# Edits to a minibinder against a DUF1330 domain-containing protein

The target is a bacterial DUF1330 domain-containing protein: MATRMYNGRAGVAWRRGRERIGMAGYMLIDTDIFDQDVFAEFAVKIVEVMEAHGGRFLVRGGTTEVMDGDWVPHRIVIMEFESFEVARGFVNSPEYAALQDLRERCMHARTMIVDGV

The starting minibinder is: QFFYDDLDDFVIAVQQEHELRKMRHEREAAGGGGKPTPEEEALEKELQERLAQMSPEDQERRRKIVAKL

All structures and outcomes here are computed predictions, and none comes from a binding measurement.

## 1. Ile65Leu and Leu69Phe

Which better describes the modelled Ile65Leu and Leu69Phe variant: a stronger binder than the starting design, or a weaker one?

Prediction: A weaker one, so the starting design remains the current lead. Binder Ile65 rests against target Asp37, Ala40 and Glu41, and Leu69 against target Glu41, Val44 and Lys45. The variant has no reliable placement. Both replacements are hydrophobic, which suggests that shape matters along this target helix.

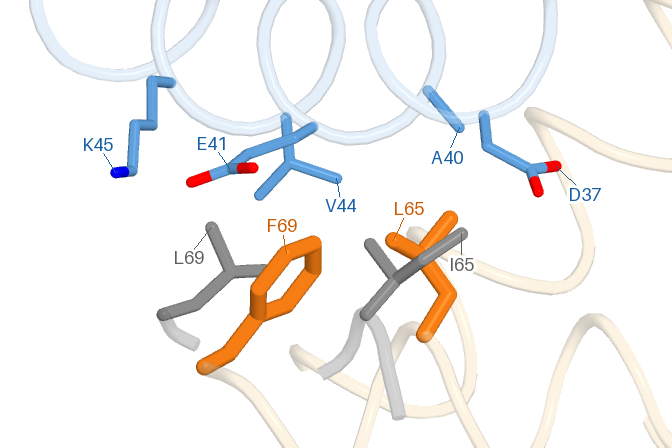
Ile65Leu and Leu69Phe, with old side chains gray, new ones orange, and target Asp37, Ala40, Glu41, Val44 and Lys45 blue. In every panel, a dashed line is a polar contact in that particular model; the text counts only contacts that most of the models share.

## 2. Tyr4Phe and His18Tyr

Suppose Tyr4Phe and His18Tyr are present. Would you expect a poorer binder?

Prediction: No, about as good as before, and neither edit is kept. Although the binder shifts, Tyr18 reproduces histidine's packing against target Val44 and its hydrogen bond to Glu48. Loop position 4 gives up only a glancing contact with target Gln36.

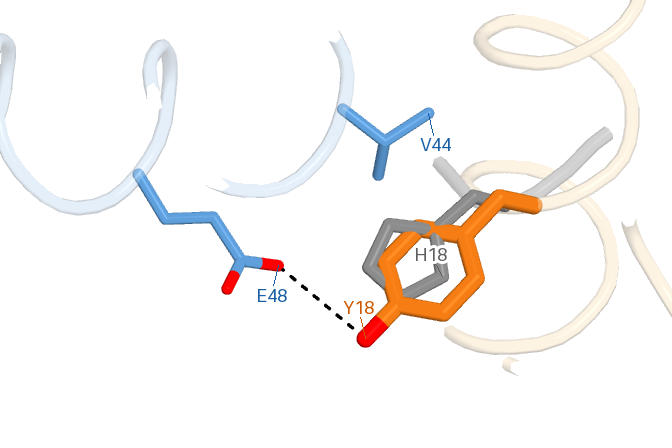
His18Tyr with target Val44 and Glu48.

## 3. Asp8His and Val11Glu

Do Asp8His and Val11Glu strengthen or weaken the modelled complex?

Prediction: They weaken it. In the current lead, Asp8 forms a salt bridge with target Arg75, and Val11 covers target Phe39 and Ala40. The variant's placement is uncertain, but burying a charge against that nonpolar patch is plausibly costly.

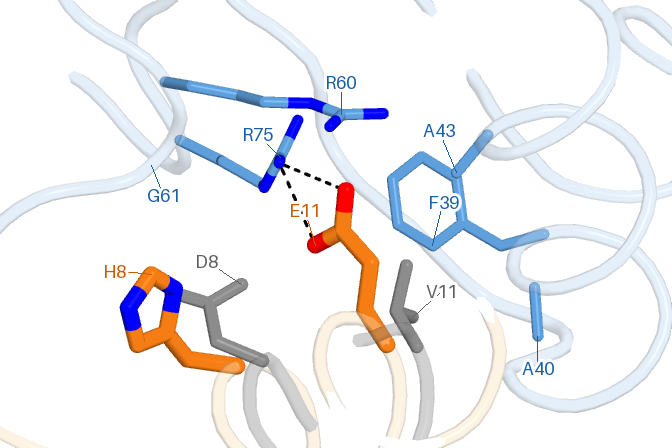
Val11Glu and Asp8His with target Phe39, Ala40 and Arg75.

## 4. His18Ile and Leu69Met

Is the binder expected to bind better or worse after His18Ile and Leu69Met?

Prediction: Worse, apparently. Isoleucine cannot replace the hydrogen bond from binder His18 to target Glu48, and flexible methionine may fit less snugly than leucine beside target Val44. With no dependable arrangement for the variant, either edit could be responsible.

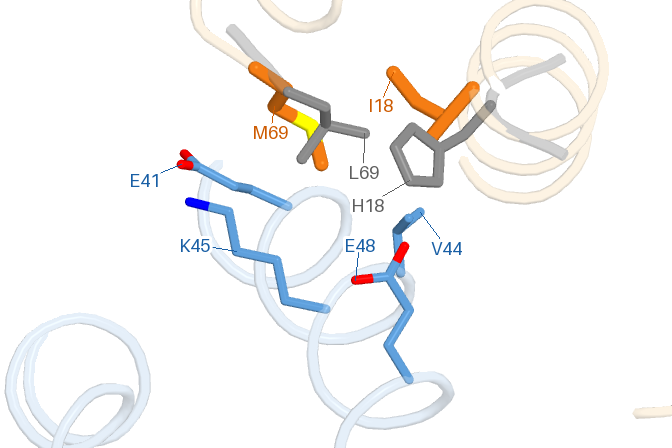
Leu69Met and His18Ile with target Glu41, Val44, Lys45 and Glu48.

## 5. Gln15Glu and Ile65Pro

Weaker or stronger in the prediction: the binder with Gln15Glu and Ile65Pro?

Prediction: Much weaker. The current lead's Gln15 hydrogen-bonds to target Arg60, but glutamate's contacts are unknown because the variant finds no convincing position. Proline lacks a backbone amide hydrogen and may distort the binder's third helix where Ile65 meets the target.

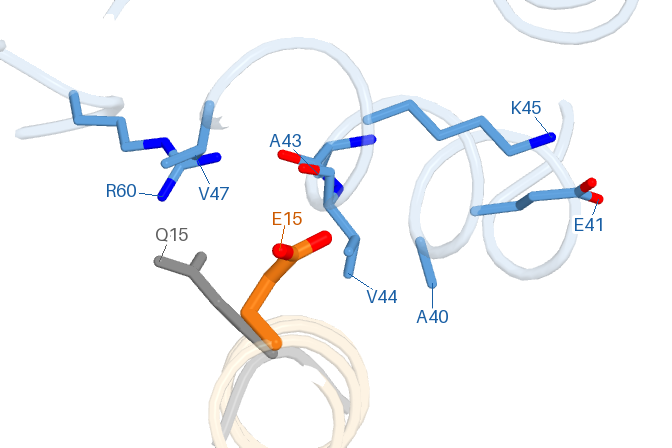
Gln15Glu, overlaid on the current lead's pose, with target Ala43, Val44, Val47 and Arg60.

## 6. Phe2Lys and Ile65Ala

Which better describes the modelled Phe2Lys and Ile65Ala variant: stronger than the current lead, or weaker?

Prediction: Weaker. The edits remove the binder ring lying against target Gln36 and shorten the side chain covering target Asp37, Ala40 and Glu41. Lost packing is a reasonable explanation, though the new contacts are unresolved.

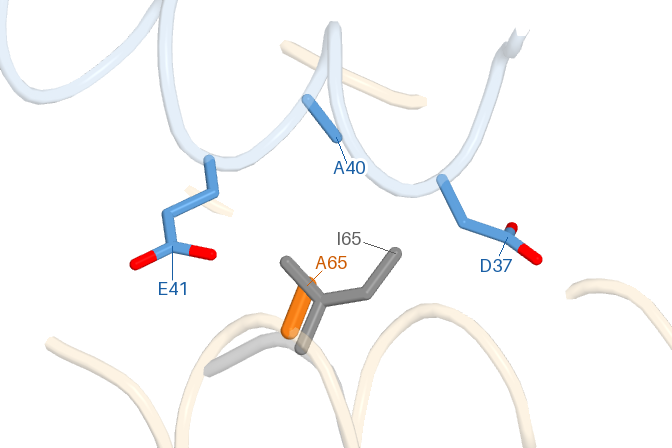
Ile65Ala with target Asp37, Ala40 and Glu41.

## 7. Phe3His and Lys68Tyr

Suppose the binder carries Phe3His and Lys68Tyr. Does its predicted binding suffer?

Prediction: Yes, severely. Binder Phe3 has no consistent partner, Lys68 only grazes target Glu41, and the variant cannot be placed reliably. These contacts do not explain so large a loss.

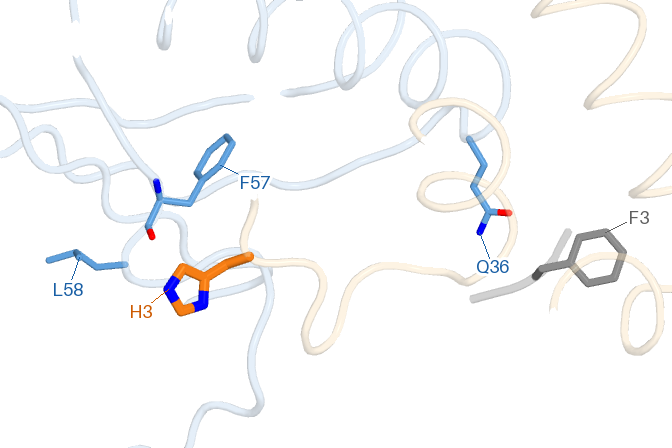
Phe3His, overlaid on the current lead's pose, with target Gln36, Phe57 and Leu58.

## 8. Phe3Asn and Ile65Tyr

Do Phe3Asn and Ile65Tyr strengthen or weaken the computed complex?

Prediction: They weaken it greatly. No trustworthy arrangement emerges. Tyrosine may be too bulky for the space binder Ile65 fills against the target helix, although the loop edit could also contribute.

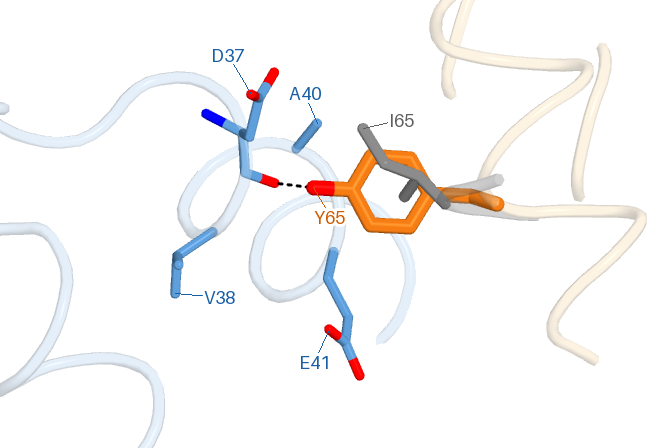
Ile65Tyr with target Asp37, Val38, Ala40 and Glu41.

## 9. Phe2Thr and Lys68Phe

Would you expect better or worse binding after Phe2Thr and Lys68Phe?

Prediction: Far worse. The binder loses an aromatic ring against target Gln36 and a positive charge near target Glu41. Either might matter, but the variant's position is too uncertain to tell.

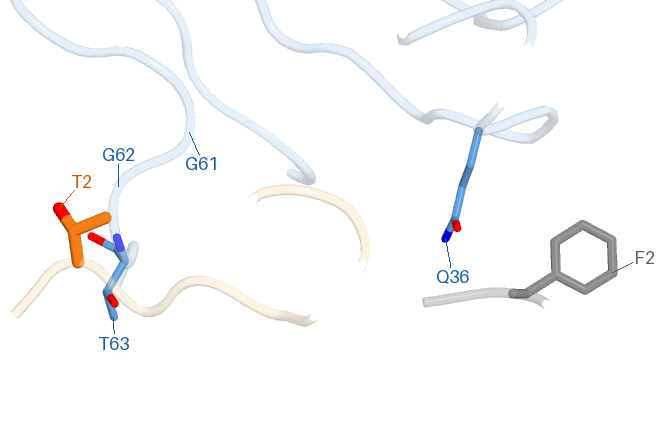
Phe2Thr, overlaid on the current lead's pose, with target Gln36, Gly61, Gly62 and Thr63.

## 10. Asp8His and Val14Leu

Weaker or stronger, as modelled: the binder with Asp8His and Val14Leu?

Prediction: Weaker. Histidine removes the negative charge paired with target Arg75, while leucine may crowd the spot where binder Val14 meets target Val44. Both explanations are tentative, since the variant has no clear placement.

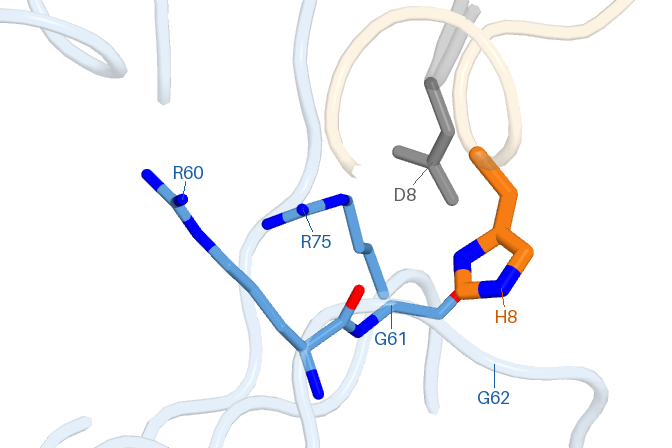
Asp8His with target Arg60, Gly61, Gly62 and Arg75.

## 11. Asp8Asn and Lys22His

Which better describes the computed Asp8Asn and Lys22His variant: a stronger binder or a weaker one?

Prediction: Neither; it should bind equivalently, and the current lead stays. Binder Asn8 trades a salt bridge for hydrogen bonds to target Arg75 and the Gly61 backbone. Binder His22 loses lysine's bridge to target Glu48, while Tyr4 gains packing against target His74 and Arg75. The new contacts may offset the lost ones.

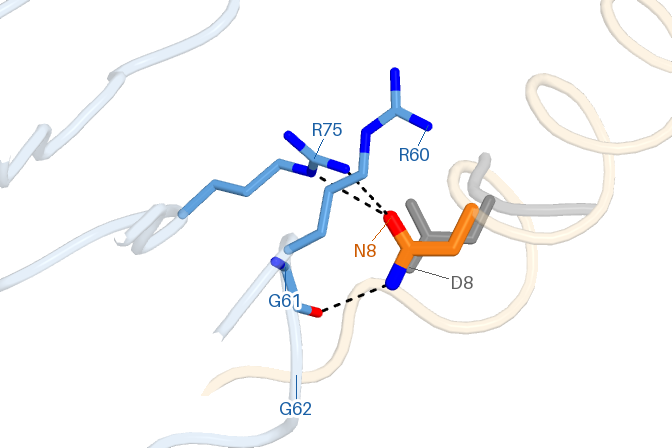
Asp8Asn with target Arg60, Gly61, Gly62 and Arg75.

## 12. Gln15Arg and Leu69Phe

Suppose Gln15Arg and Leu69Phe are introduced. Is a poorer binder expected?

Prediction: Yes, a poorer one. Binder Arg15 pairs with target Glu51, replacing the hydrogen bond to Arg60, and the binder shifts. Its Asp8 switches from target Arg75 to Arg60, its Val11 leaves target Phe39, and its Phe69 merely brushes target Val44 and Lys45. The lost packing seems to outweigh the new contacts.

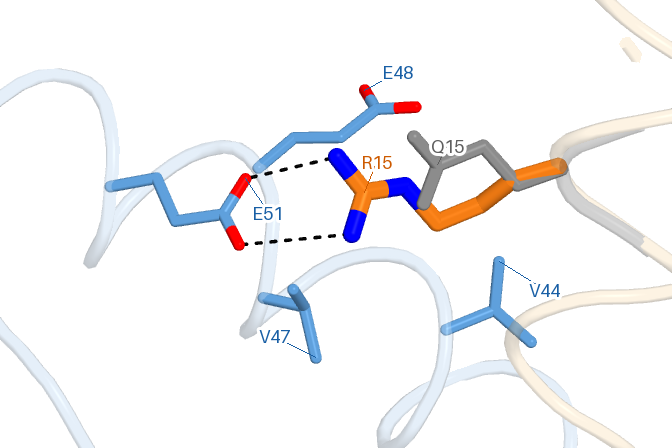
Gln15Arg, with the old binder overlaid on the new pose, beside target Val44, Val47, Glu48 and Glu51.

## 13. Asp8Pro and Gln15Met

Do Asp8Pro and Gln15Met strengthen or weaken the predicted complex?

Prediction: They strengthen it greatly, and this variant becomes the current lead. Binder Met15 exchanges the hydrogen bond to target Arg60 for packing against Ala43, a natural partner for a nonpolar side chain. Binder Pro8 settles against target Gln36.

As the binder shifts, its Asp6 takes over the salt bridge to target Arg75, its Leu7 lies along that arginine, and its Tyr4 meets target Arg60. The gain plausibly comes from adding packing while keeping Arg75 paired, but neither edit can be credited alone.

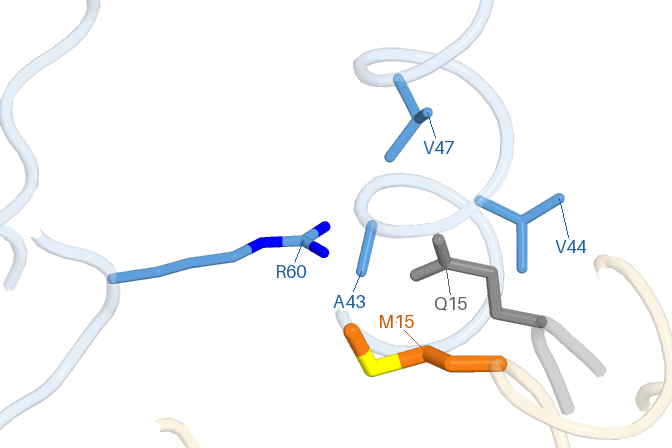
Gln15Met with target Ala43, Val44, Val47 and Arg60.

## 14. Phe3Gln and His18Tyr

Is binding expected to be better or worse after Phe3Gln and His18Tyr?

Prediction: Better, and both edits are carried forward. Binder Tyr18 keeps histidine's contacts with target Val44 and Glu48 and adds packing against Glu48. Position 3 gives up faint contacts around target Gly61. His18Tyr brings no gain alongside Tyr4Phe in variant 2, so the benefit may depend on the shifted pose or on Gln3.

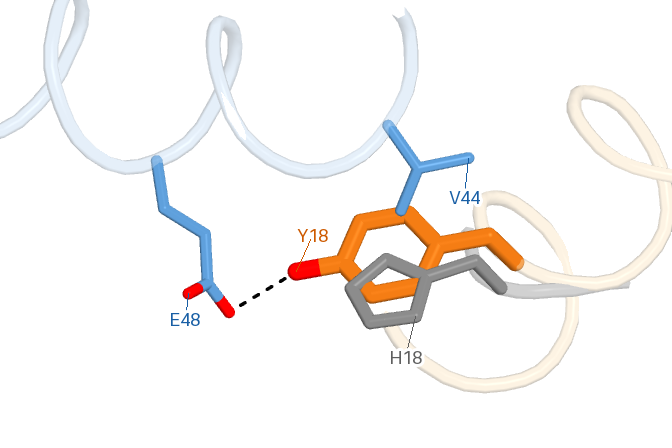
His18Tyr beside target Val44 and Glu48.

## 15. Tyr4Asn and His25Arg

Weaker or stronger in the prediction: the binder with Tyr4Asn and His25Arg?

Prediction: Stronger, and both edits join the current lead. Binder Asn4 swaps packing against target Arg60 for a hydrogen bond to Arg75. Where His25 has no steady partner, the longer Arg25 forms a salt bridge with target Glu48, which binder Tyr18 releases. Binder Lys68 also closes on target Glu41. These gains appear to outweigh bringing binder Glu26 near the like charge of target Glu51.

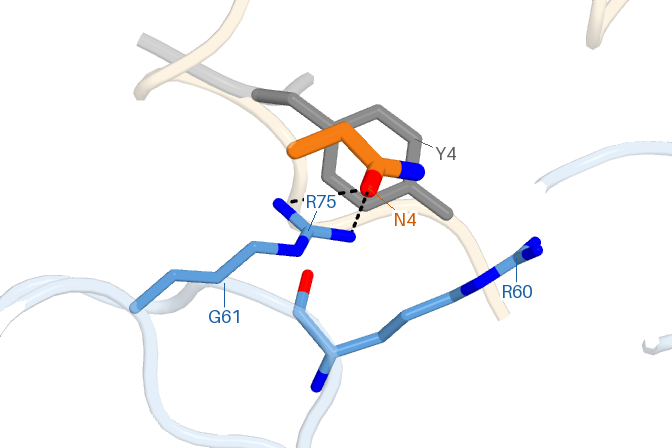
Tyr4Asn with target Arg60, Gly61 and Arg75.

## 16. Asn4Gly and Arg61Ile

Which better describes the modelled Asn4Gly and Arg61Ile variant: stronger than the current lead, or weaker?

Prediction: Far weaker, so the current lead stays. The binder loses both Asn4's hydrogen bond to target Arg75 and Arg61's salt bridge to target Asp37, and the replacements only skim the surface. Because binder Asp5 picks up Arg75, the unpaired Asp37 may be the greater cost, though the edits are not tested separately.

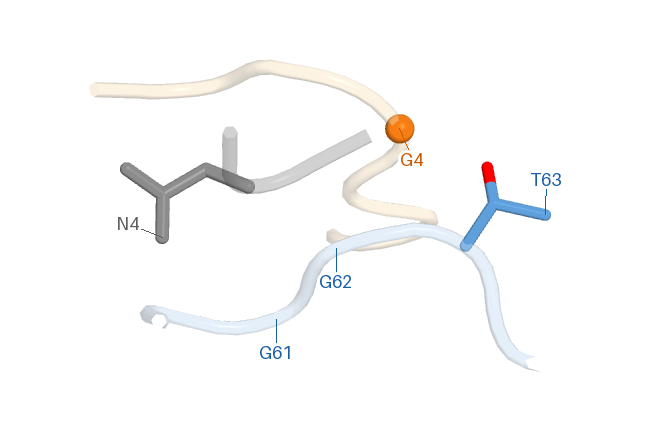
Asn4Gly, with the old binder overlaid on the new pose, beside target Gly61, Gly62 and Thr63.

## 17. Met15Ala and Tyr18Asn

Suppose Met15Ala and Tyr18Asn are present. Would you expect a poorer binder?

Prediction: Yes, a much poorer one, and neither edit is kept. Binder Ala15 no longer reaches target Ala43. The binder shifts, taking its Leu7 off target Arg75 and its Val11 off target Gln36. Binder Asn18 still touches target Val44 and adds a hydrogen bond to Glu48, so lost bulk seems the likelier problem.

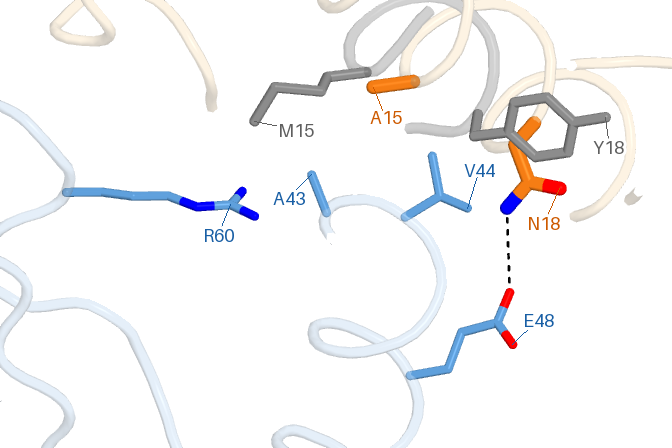
Tyr18Asn and Met15Ala with target Ala43, Val44, Glu48 and Arg60.

## 18. Gln3Tyr and Asn4Trp

Is the binder predicted to bind better or worse after Gln3Tyr and Asn4Trp?

Prediction: Worse, apparently, so the current lead stands. Binder Trp4 lies against target Arg60 and Gly61 and hydrogen-bonds to the Arg60 backbone, but gives up the bond to Arg75. Binder Tyr3 finds no stable partner, and Lys68 loses its packing against target Glu41. The added ring contacts seem insufficient compensation.

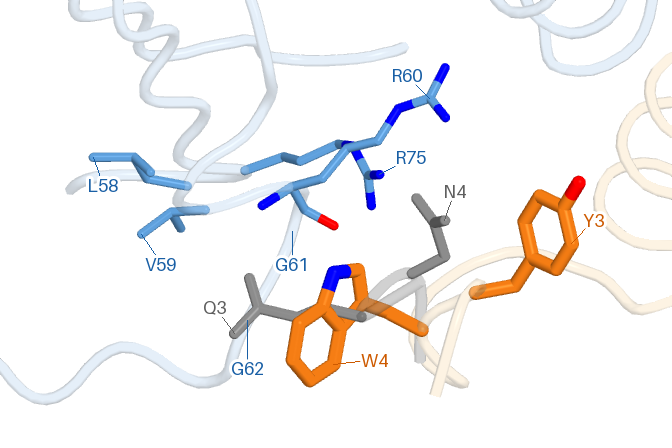
Asn4Trp and Gln3Tyr with target Arg60, Gly61 and Arg75.

## What the predictions favor

The best design overall is variant 15, predicted to bind far better than the start. It carries Phe3Gln, Tyr4Asn, Asp8Pro, Gln15Met, His18Tyr and His25Arg.

Its sequence is: QFQNDDLPDFVIAVMQEYELRKMRREREAAGGGGKPTPEEEALEKELQERLAQMSPEDQERRRKIVAKL

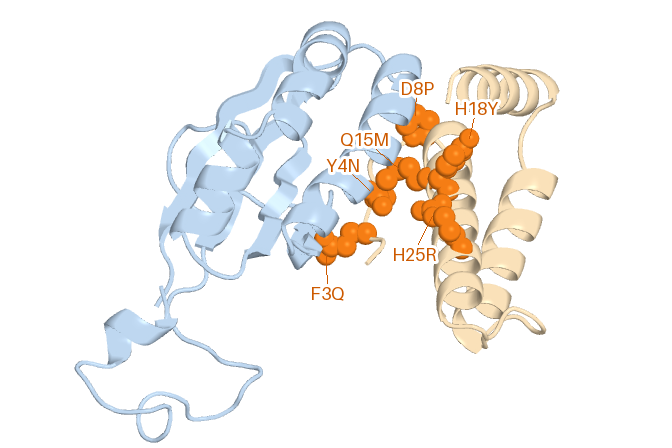
The final complex, with the target pale blue, the binder pale orange and side chains that differ from the start as orange spheres.

The predictions favor a closely fitted nonpolar surface along the target helix from Gln36 to Lys45. The binder supplies it through Leu7 and Pro8 in the opening loop, Phe10, Val11, Val14, Met15 and Tyr18 in the first helix, and Ile65 and Leu69 near the end of the chain.

Around that surface, they favor complementary partners for the target's charges. Binder Asn4 and Asp6 engage target Arg75, while binder Lys22, Arg25, Arg61 and Lys68 pair with target Glu51, Glu48, Asp37 and Glu41, respectively.

Because the edits come in pairs, advice about any single position is an inference. With that caution, the predictions favor avoiding a charge at binder positions 11 and 15, shortened side chains at 15 and 18, glycine or tryptophan at 4, loss of the positive charges at 61 and 68, and changes to the shape of Ile65 and Leu69.